The target is the ATP synthase epsilon chain from Mycoplasmatota.

Target sequence: MKTINLVITTPIKEVYNGQVEIVTLKTANGFIGLQANHAPFFSNIEPGKLEINSEKSKNYEKYLVGSGLIYCNGSEINILTDDILLYDEIDIERAKKDRELALELLKQGNRIGPDMAKVELKLKKAISKIDAYNEIHK

Starting minibinder sequence: GELKRFLKLMRIMGREIKRLLKRLKRYKKRMEKKGFKLDKAKKLVERIEKMREDVIKEAQKVIKEMRKTDPDARKVSDQDVKDILEDR

Predicted structure:
């Protein structure tokens, strides 16, 4: 089958480097699947699930990404992030606390715009962690 | 519009790349003070910087195509694209 090289990099290390059939993740423009021969593409990454291949595939992997960016040049997919977790690494109690803190700050209202965008991102990250945790711990 | 959304994406990308490079460079300097040689960290810096260069070139191509149909895109120079993606 057609594959493309995926590299996932954090500021400290390389989290993934290998051939994949598809990467699925959430971007600013919605959910997108990237495969071999995809047109050149770049975007930021929205908080949510990142899937390598599909659940039916032998080499399926699933991560939770809070933020980052992606660049695909047709022969390689490059993902840069400092906020990536395996689903097993989710700290559900911290995520619930982060959600409650973010919600309280949003209720207090805005004084400066950049601060409120940061709080909204923290809320999205917390919700995505809680949803991912509940997905595996039904 | 399309141009406005693309410029916003470029600003987000530029800020994020700069932030990640700063974190990596700080990590590298801390480890070097402790006496570690971090060839992997140097290679990661180079990879991220190359990715930024490639994103700049791709963004310049996208703006060039937009100039064919959007007069406001003609006001965005190749240097403007570079400045945005370098978060200057």
């Amino acid at each position: 089958m057609k594959t493309i090289n995926l590299v996932i990099t954090t500021p400290i290390k390389e989290v993934y480097n290998g051939q994949v059939e598809i990467v699925t993740l959430k971007t600013a423009n919605g959910f997108i699947g990237l495969q071999a021969n995809h047109a050149p593409f770049f975007s930021n990454i929205e908080p949510g699930k990142l899937e390598i291949n599909s659940e039916k595939s032998k080499n399926y992997e699933k991560y939770l990404v809070g933020s980052g960016l992606i660049y695909c040049n047709g022969s390689e997919i490059n993902i840069l992030t400092d906020d990536i977790l395996l689903y097993d690494e989710i700290d559900i109690e911290r995520a619930k606390k982060d959600r409650e803190l973010a919600l309280e700050l949003l209720k207090q209202g805005n004084r400066i715009g950049p601060d409120m965008a940061k709080v909204e991102l923290k809320l999205k990250k917390a919700i995505s962690k809680i949803d991912a945790y509940n997905e595996i711990h039904k | 519009g399309e141009l406005k959304r693309f410029l916003k994406l470029m600003r987000i990308m530029g800020r994020e790349i700069k932030r990640l490079l700063k974190r990596l460079k700080r990590y590298k300097k801390r480890m070097e003070k402790k006496g570690f040689k971090l060839d992997k960290a140097k290679k990661l810096v180079e990879r991220i910087e190359k990715m930024r260069e490639d994103v700049i070139k791709e963004a310049q191509k996208v703006i060039k195509e937009m100039r064919k149909t959007d007069p406001d895109a003609r006001k965005v120079s190749d240097q403007d694209v570079k400045d945005i993606l370098e978060d200057r």

All structures and changes in binding described here are computed predictions, not experimental observations.

Problem: What does reversing a charge in the binder's first helix, E16->R, do?

Solution: It is expected to reduce affinity greatly, so the starting design remains the incumbent. E16 rests against target L69, near the like-charged target D82. Arginine might seem to relieve that repulsion, but the mutant cannot be placed reliably on the target, so no contacts explain the loss.

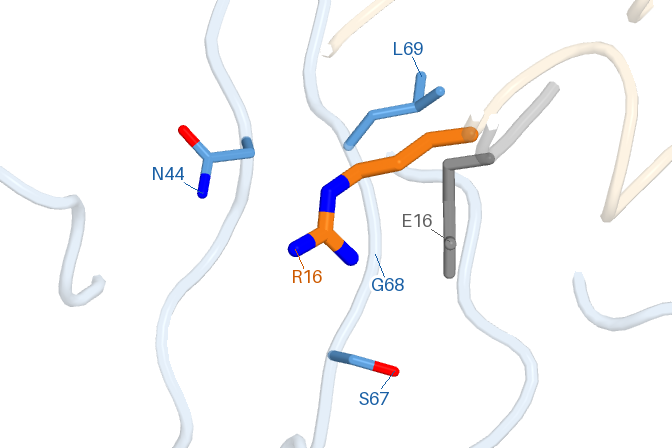
E16->R with target N44, S67, G68 and L69; the old side chain is gray, the new one orange and the target's residues blue. The close-ups each come from a single predicted structure, whose polar contacts are dashed; the text follows the consensus of the predictions, so the two can differ.

Problem: How does L9->Y, earlier in that helix, fare?

Solution: This mutant is expected to be a far weaker binder and is set aside. L9 nestles against target F42, S43 and N44. With tyrosine there is no trustworthy model of the complex, though the ring may simply be too bulky here.

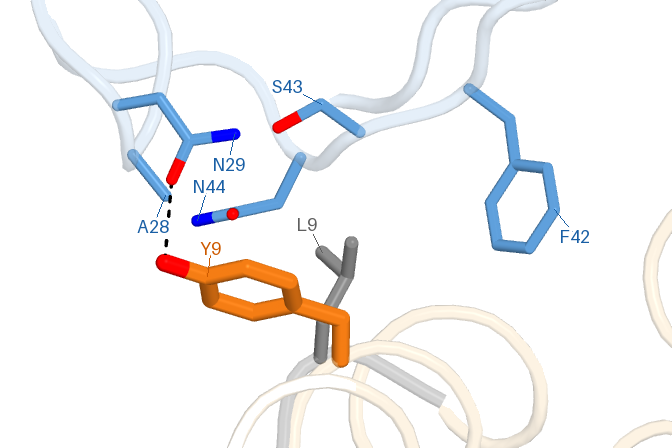
L9->Y with target A28, N29, F42, S43 and N44.

Problem: What follows from K28->R, further along helix 1?

Solution: The score is essentially unchanged, and K28 stays. Neither side chain keeps in touch with the target, and the charge is the same.

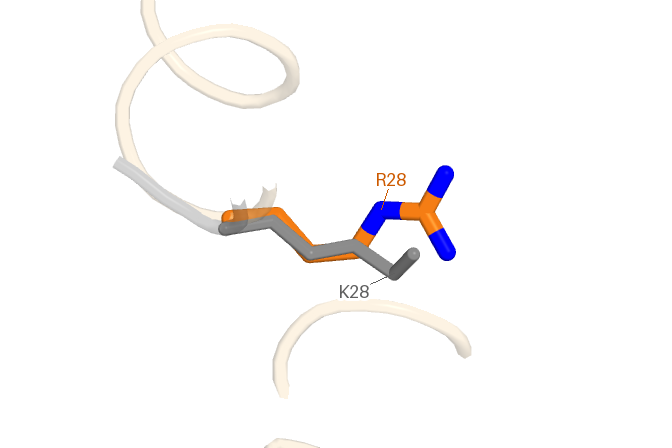
K28->R, with no target residue near enough to draw.

Problem: And the opposite exchange, R23->K, in the same helix?

Solution: The swap is expected to enhance affinity, and the mutant becomes the incumbent. Lysine keeps arginine's contact with target P11 and its salt bridge to target D82, but no longer packs against D82. Binder M51 also loses target L80. These contacts do not explain the gain.

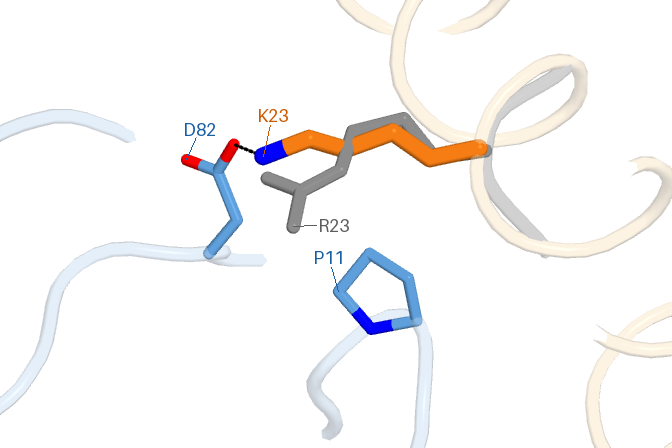
R23->K with target P11 and D82.

Problem: What happens when I17->F puts a ring in the middle of helix 1?

Solution: The mutant is superior by the score, so F17 is carried forward with K23. Isoleucine touches only target L69, whereas phenylalanine also reaches target L80. Covering more of this hydrophobic patch plausibly outweighs a close approach of like charges, binder E16 and target D82, that comes with it.

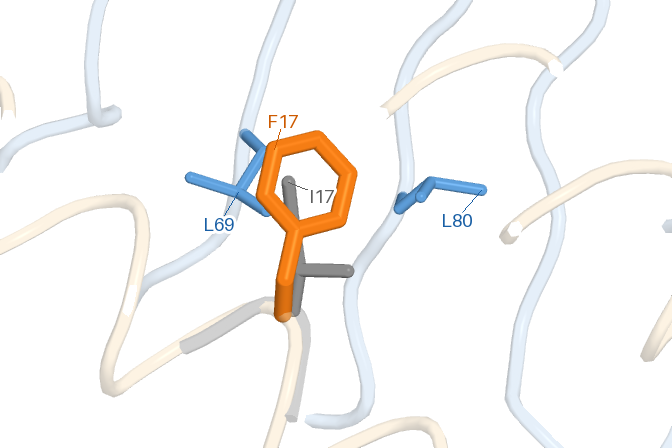
I17->F with target L69 and L80.

Problem: How does that position respond to F17->S?

Solution: Serine is expected to hurt, and F17 stays. The small polar side chain only grazes target L69 and misses L80, probably leaving the patch poorly covered. Binder L44 picks up target T9, apparently without compensating.

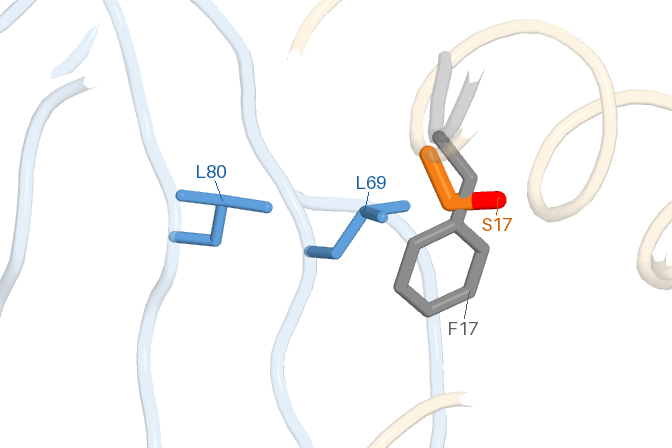
F17->S with target L69 and L80.

Problem: In the binder's second helix, what does D54->S change?

Solution: Predicted affinity hardly moves, and the incumbent stands. Both side chains lie against target Y71, which suggests that this contact needs no negative charge.

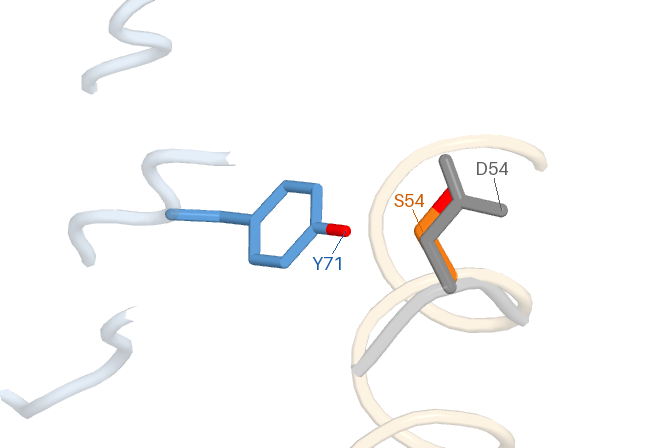
D54->S with target Y71.

Problem: What if Y27->F removes a hydroxyl from helix 1?

Solution: The mutant is level by the score, so Y27 remains. Either ring meets target I12, making the hydroxyl look dispensable. Meanwhile, binder R47 trades a hydrogen bond to target N78 for a salt bridge to target E14.

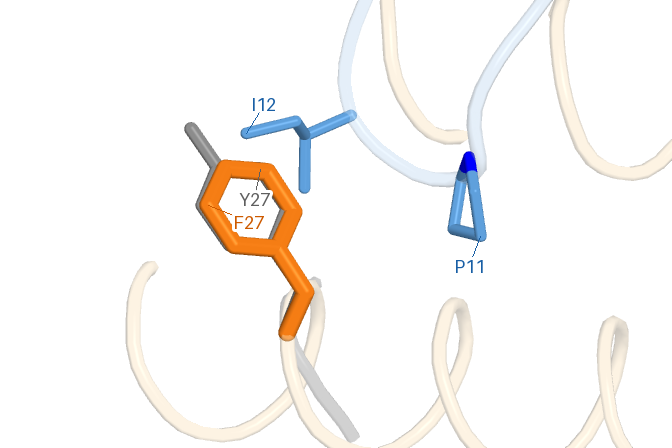
Y27->F with target P11 and I12.

Problem: How does an acid one turn earlier, L24->E, compare?

Solution: It is expected neither to help nor to hurt, and is not adopted. Glutamate leans on target P11 as leucine does, perhaps using its methylene groups while its charge stays in water.

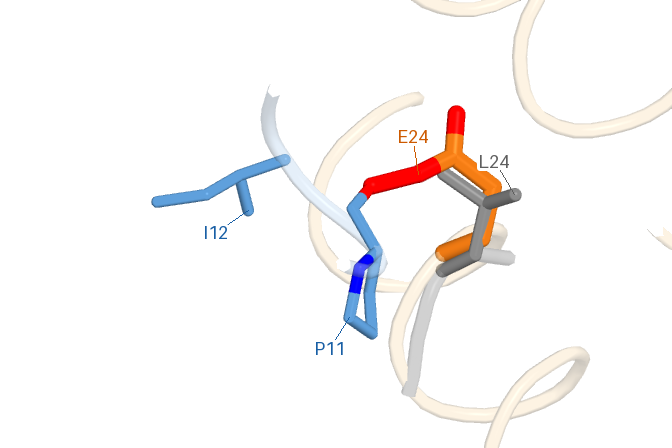
L24->E with target P11 and I12.

Problem: What comes of L44->R in helix 2?

Solution: A stronger binder is expected, and R44 joins K23 and F17 in the incumbent. Before the swap, L44 touches target I12. Arginine instead lies along target T9 and K13 and hydrogen-bonds to the backbone of target P11. A long stem ending in hydrogen-bond donors seems to suit this partly polar surface.

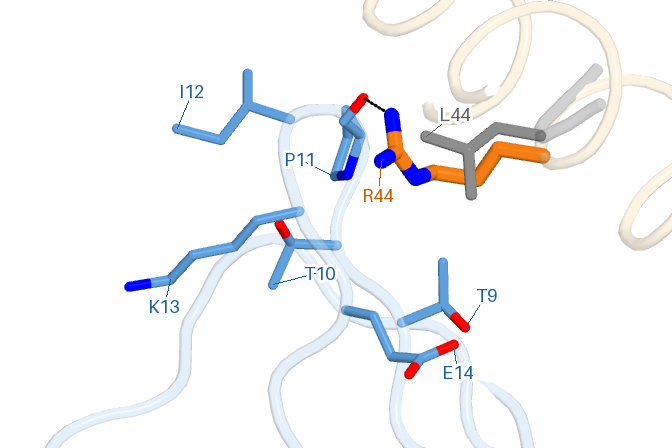
L44->R with the target stretch from T9 to E14.

Problem: What is the effect of F6->L, near the start of helix 1?

Solution: Affinity is expected to stay about the same, and F6 is retained. Leucine preserves the contact with target F42, so an aromatic partner appears unnecessary. Binder R47 loses a salt bridge to target E76 at no evident cost.

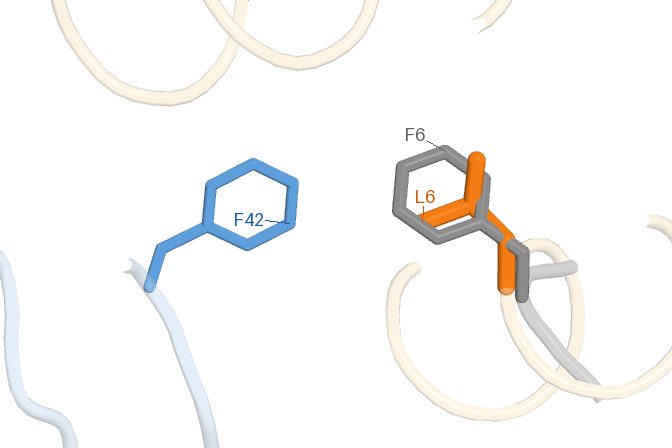
F6->L with target F42.

Problem: Where does R19->H, in helix 1, leave the design?

Solution: It roughly ties with the incumbent, which stays. The salt bridge to target D82 becomes a hydrogen bond. Binder E16 and M51 gain contacts with target G68 and L80 respectively, while binder R47 loses its bridge to target E76. These changes may cancel out.

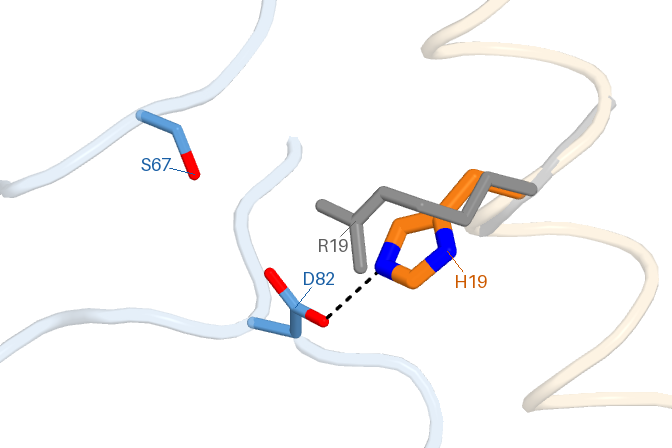
R19->H with target S67 and D82.

Problem: Back in helix 2, what about D54->F?

Solution: This mutant is inferior by the score and is dropped. Phenylalanine keeps target Y71 and adds target N73. However, binder R44 loses target T9 and its hydrogen bond to P11 while gaining I12, and binder K23 also parts from target P11. The ring may shift the binder enough to disturb distant contacts.

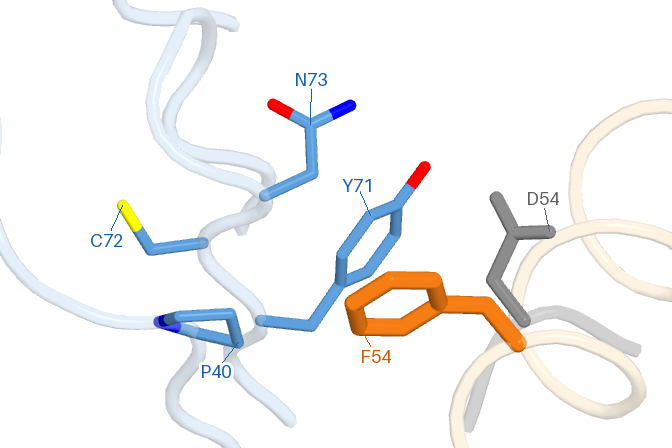
D54->F with target P40, Y71, C72 and N73.

Problem: How does helix 1 take F17->D?

Solution: The swap is expected to reduce affinity, so F17 remains. Aspartate still touches target L69, as phenylalanine does in this incumbent, but a charge against a hydrophobic surface probably pays for shedding water. Binder K23 also stops packing against target D82, and binder R44 loses its hydrogen bond to target P11.

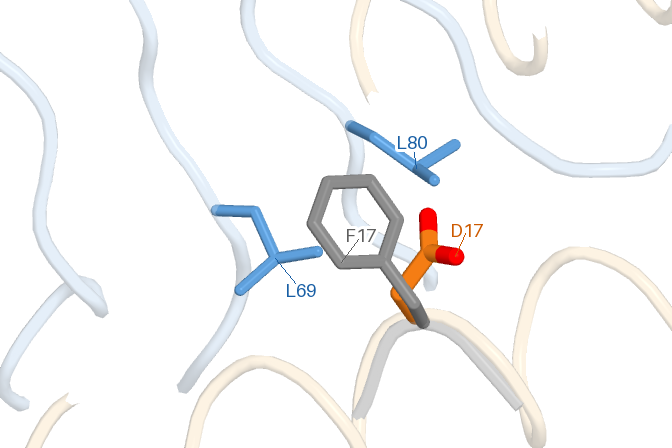
F17->D with target L69 and L80.

Problem: What does L9->W do in helix 1?

Solution: It is expected to hurt badly, and L9 is kept. Tryptophan still meets target S43 and replaces leucine's packing against target N44 with a hydrogen bond. Yet binder M13 loses target N44, and binder A59 loses target F42. As with tyrosine, excess bulk is a plausible cause, here prying other contacts apart.

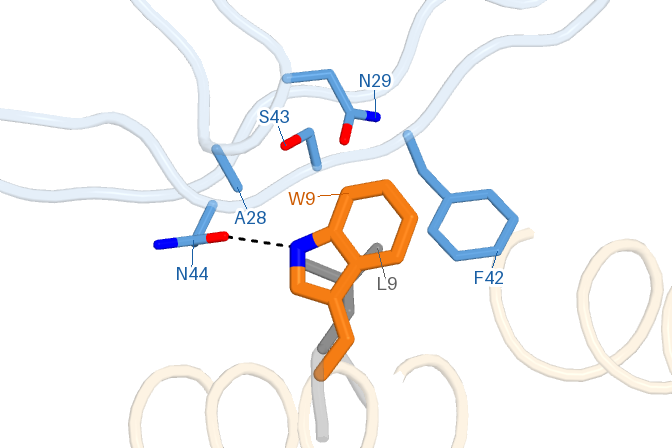
L9->W with target A28, N29, F42, S43 and N44.

Problem: How does E16->R fare in helix 1 with K23, F17 and R44 present?

Solution: This time little change in affinity is expected, and E16 stays. Arginine keeps target L69, removes the like-charge pairing with target D82 and hydrogen-bonds to the backbone of target I45 and G68. Binder F17 and M51 gain target L80, while binder R47 loses its bridge to target E76. The contacts do not explain why no benefit follows, but the contrast with the earlier mutant shows that a swap's effect can depend on the surrounding sequence.

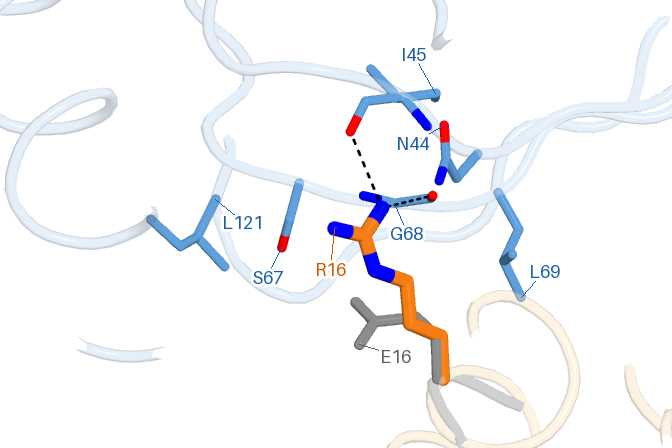
E16->R with target N44, I45, S67, G68, L69 and L121.

Problem: What results from D54->A in helix 2?

Solution: The score is comparable, so the incumbent holds. Alanine touches target Y71 just as aspartate and serine do, implying that a small side chain suffices.

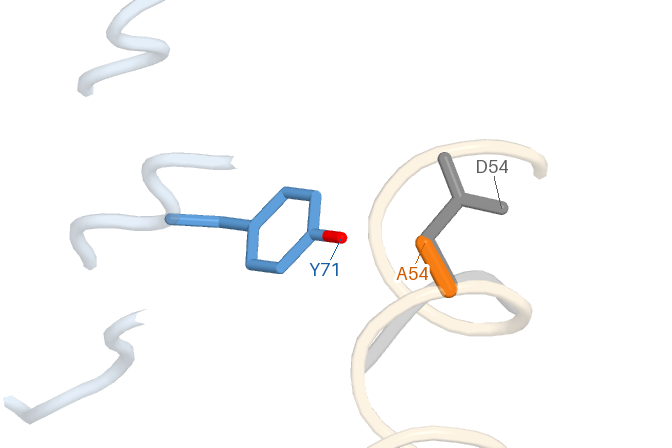
D54->A with target Y71.

Problem: What if R19->Q removes a charge from helix 1?

Solution: The mutant is expected to bind about equally well and is not adopted. Glutamine gives up the salt bridge to target D82 and finds no lasting partner. Binder R47 loses target V7, E76 and N78, while binder F17 and M51 gain target L80. Together with the histidine mutant, this suggests that the bridge from R19 is dispensable.

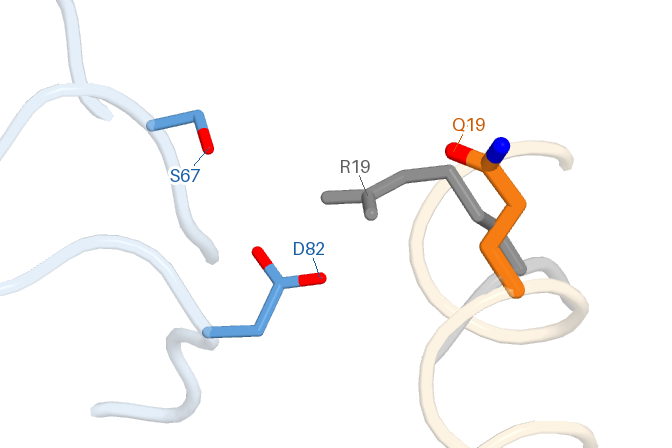
R19->Q with target S67 and D82.

The best design overall carries I17->F + R23->K + L44->R. It has a confidently modelled interface and is expected to be a far stronger binder than the start.

Its sequence: GELKRFLKLMRIMGREFKRLLKKLKRYKKRMEKKGFKLDKAKKRVERIEKMREDVIKEAQKVIKEMRKTDPDARKVSDQDVKDILEDR

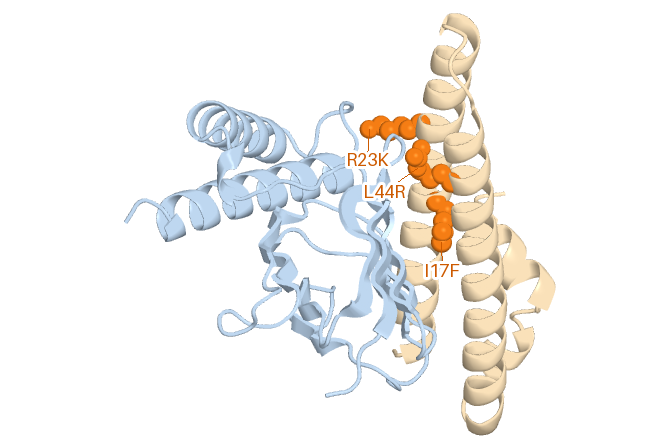
The final complex, with the target pale blue, the binder pale orange and the side chains that differ from the start as orange spheres.

What, then, does this target want? The predictions favor a hydrophobic face over target F42, L69, Y71 and L80, supplied by binder F6, M13, F17, L20, I48, M51, V55 and A59, although only positions 6 and 17 among these are varied here. At binder position 17 they prefer phenylalanine to isoleucine, serine or aspartate. Beside target S43 and N44, they favor leucine at binder position 9. Around target P11, they favor lysine at binder position 23, bridging to target D82, and arginine at 44, reaching the target backbone.

Binder positions 6, 19, 24, 27 and 28 tolerate the swaps tried, and 54 accepts small side chains. The predictions argue against large aromatics at 9 or 54 and small polar or acidic residues at 17. Arginine at 16 is neutral at best and, in the starting sequence, is predicted to be very costly.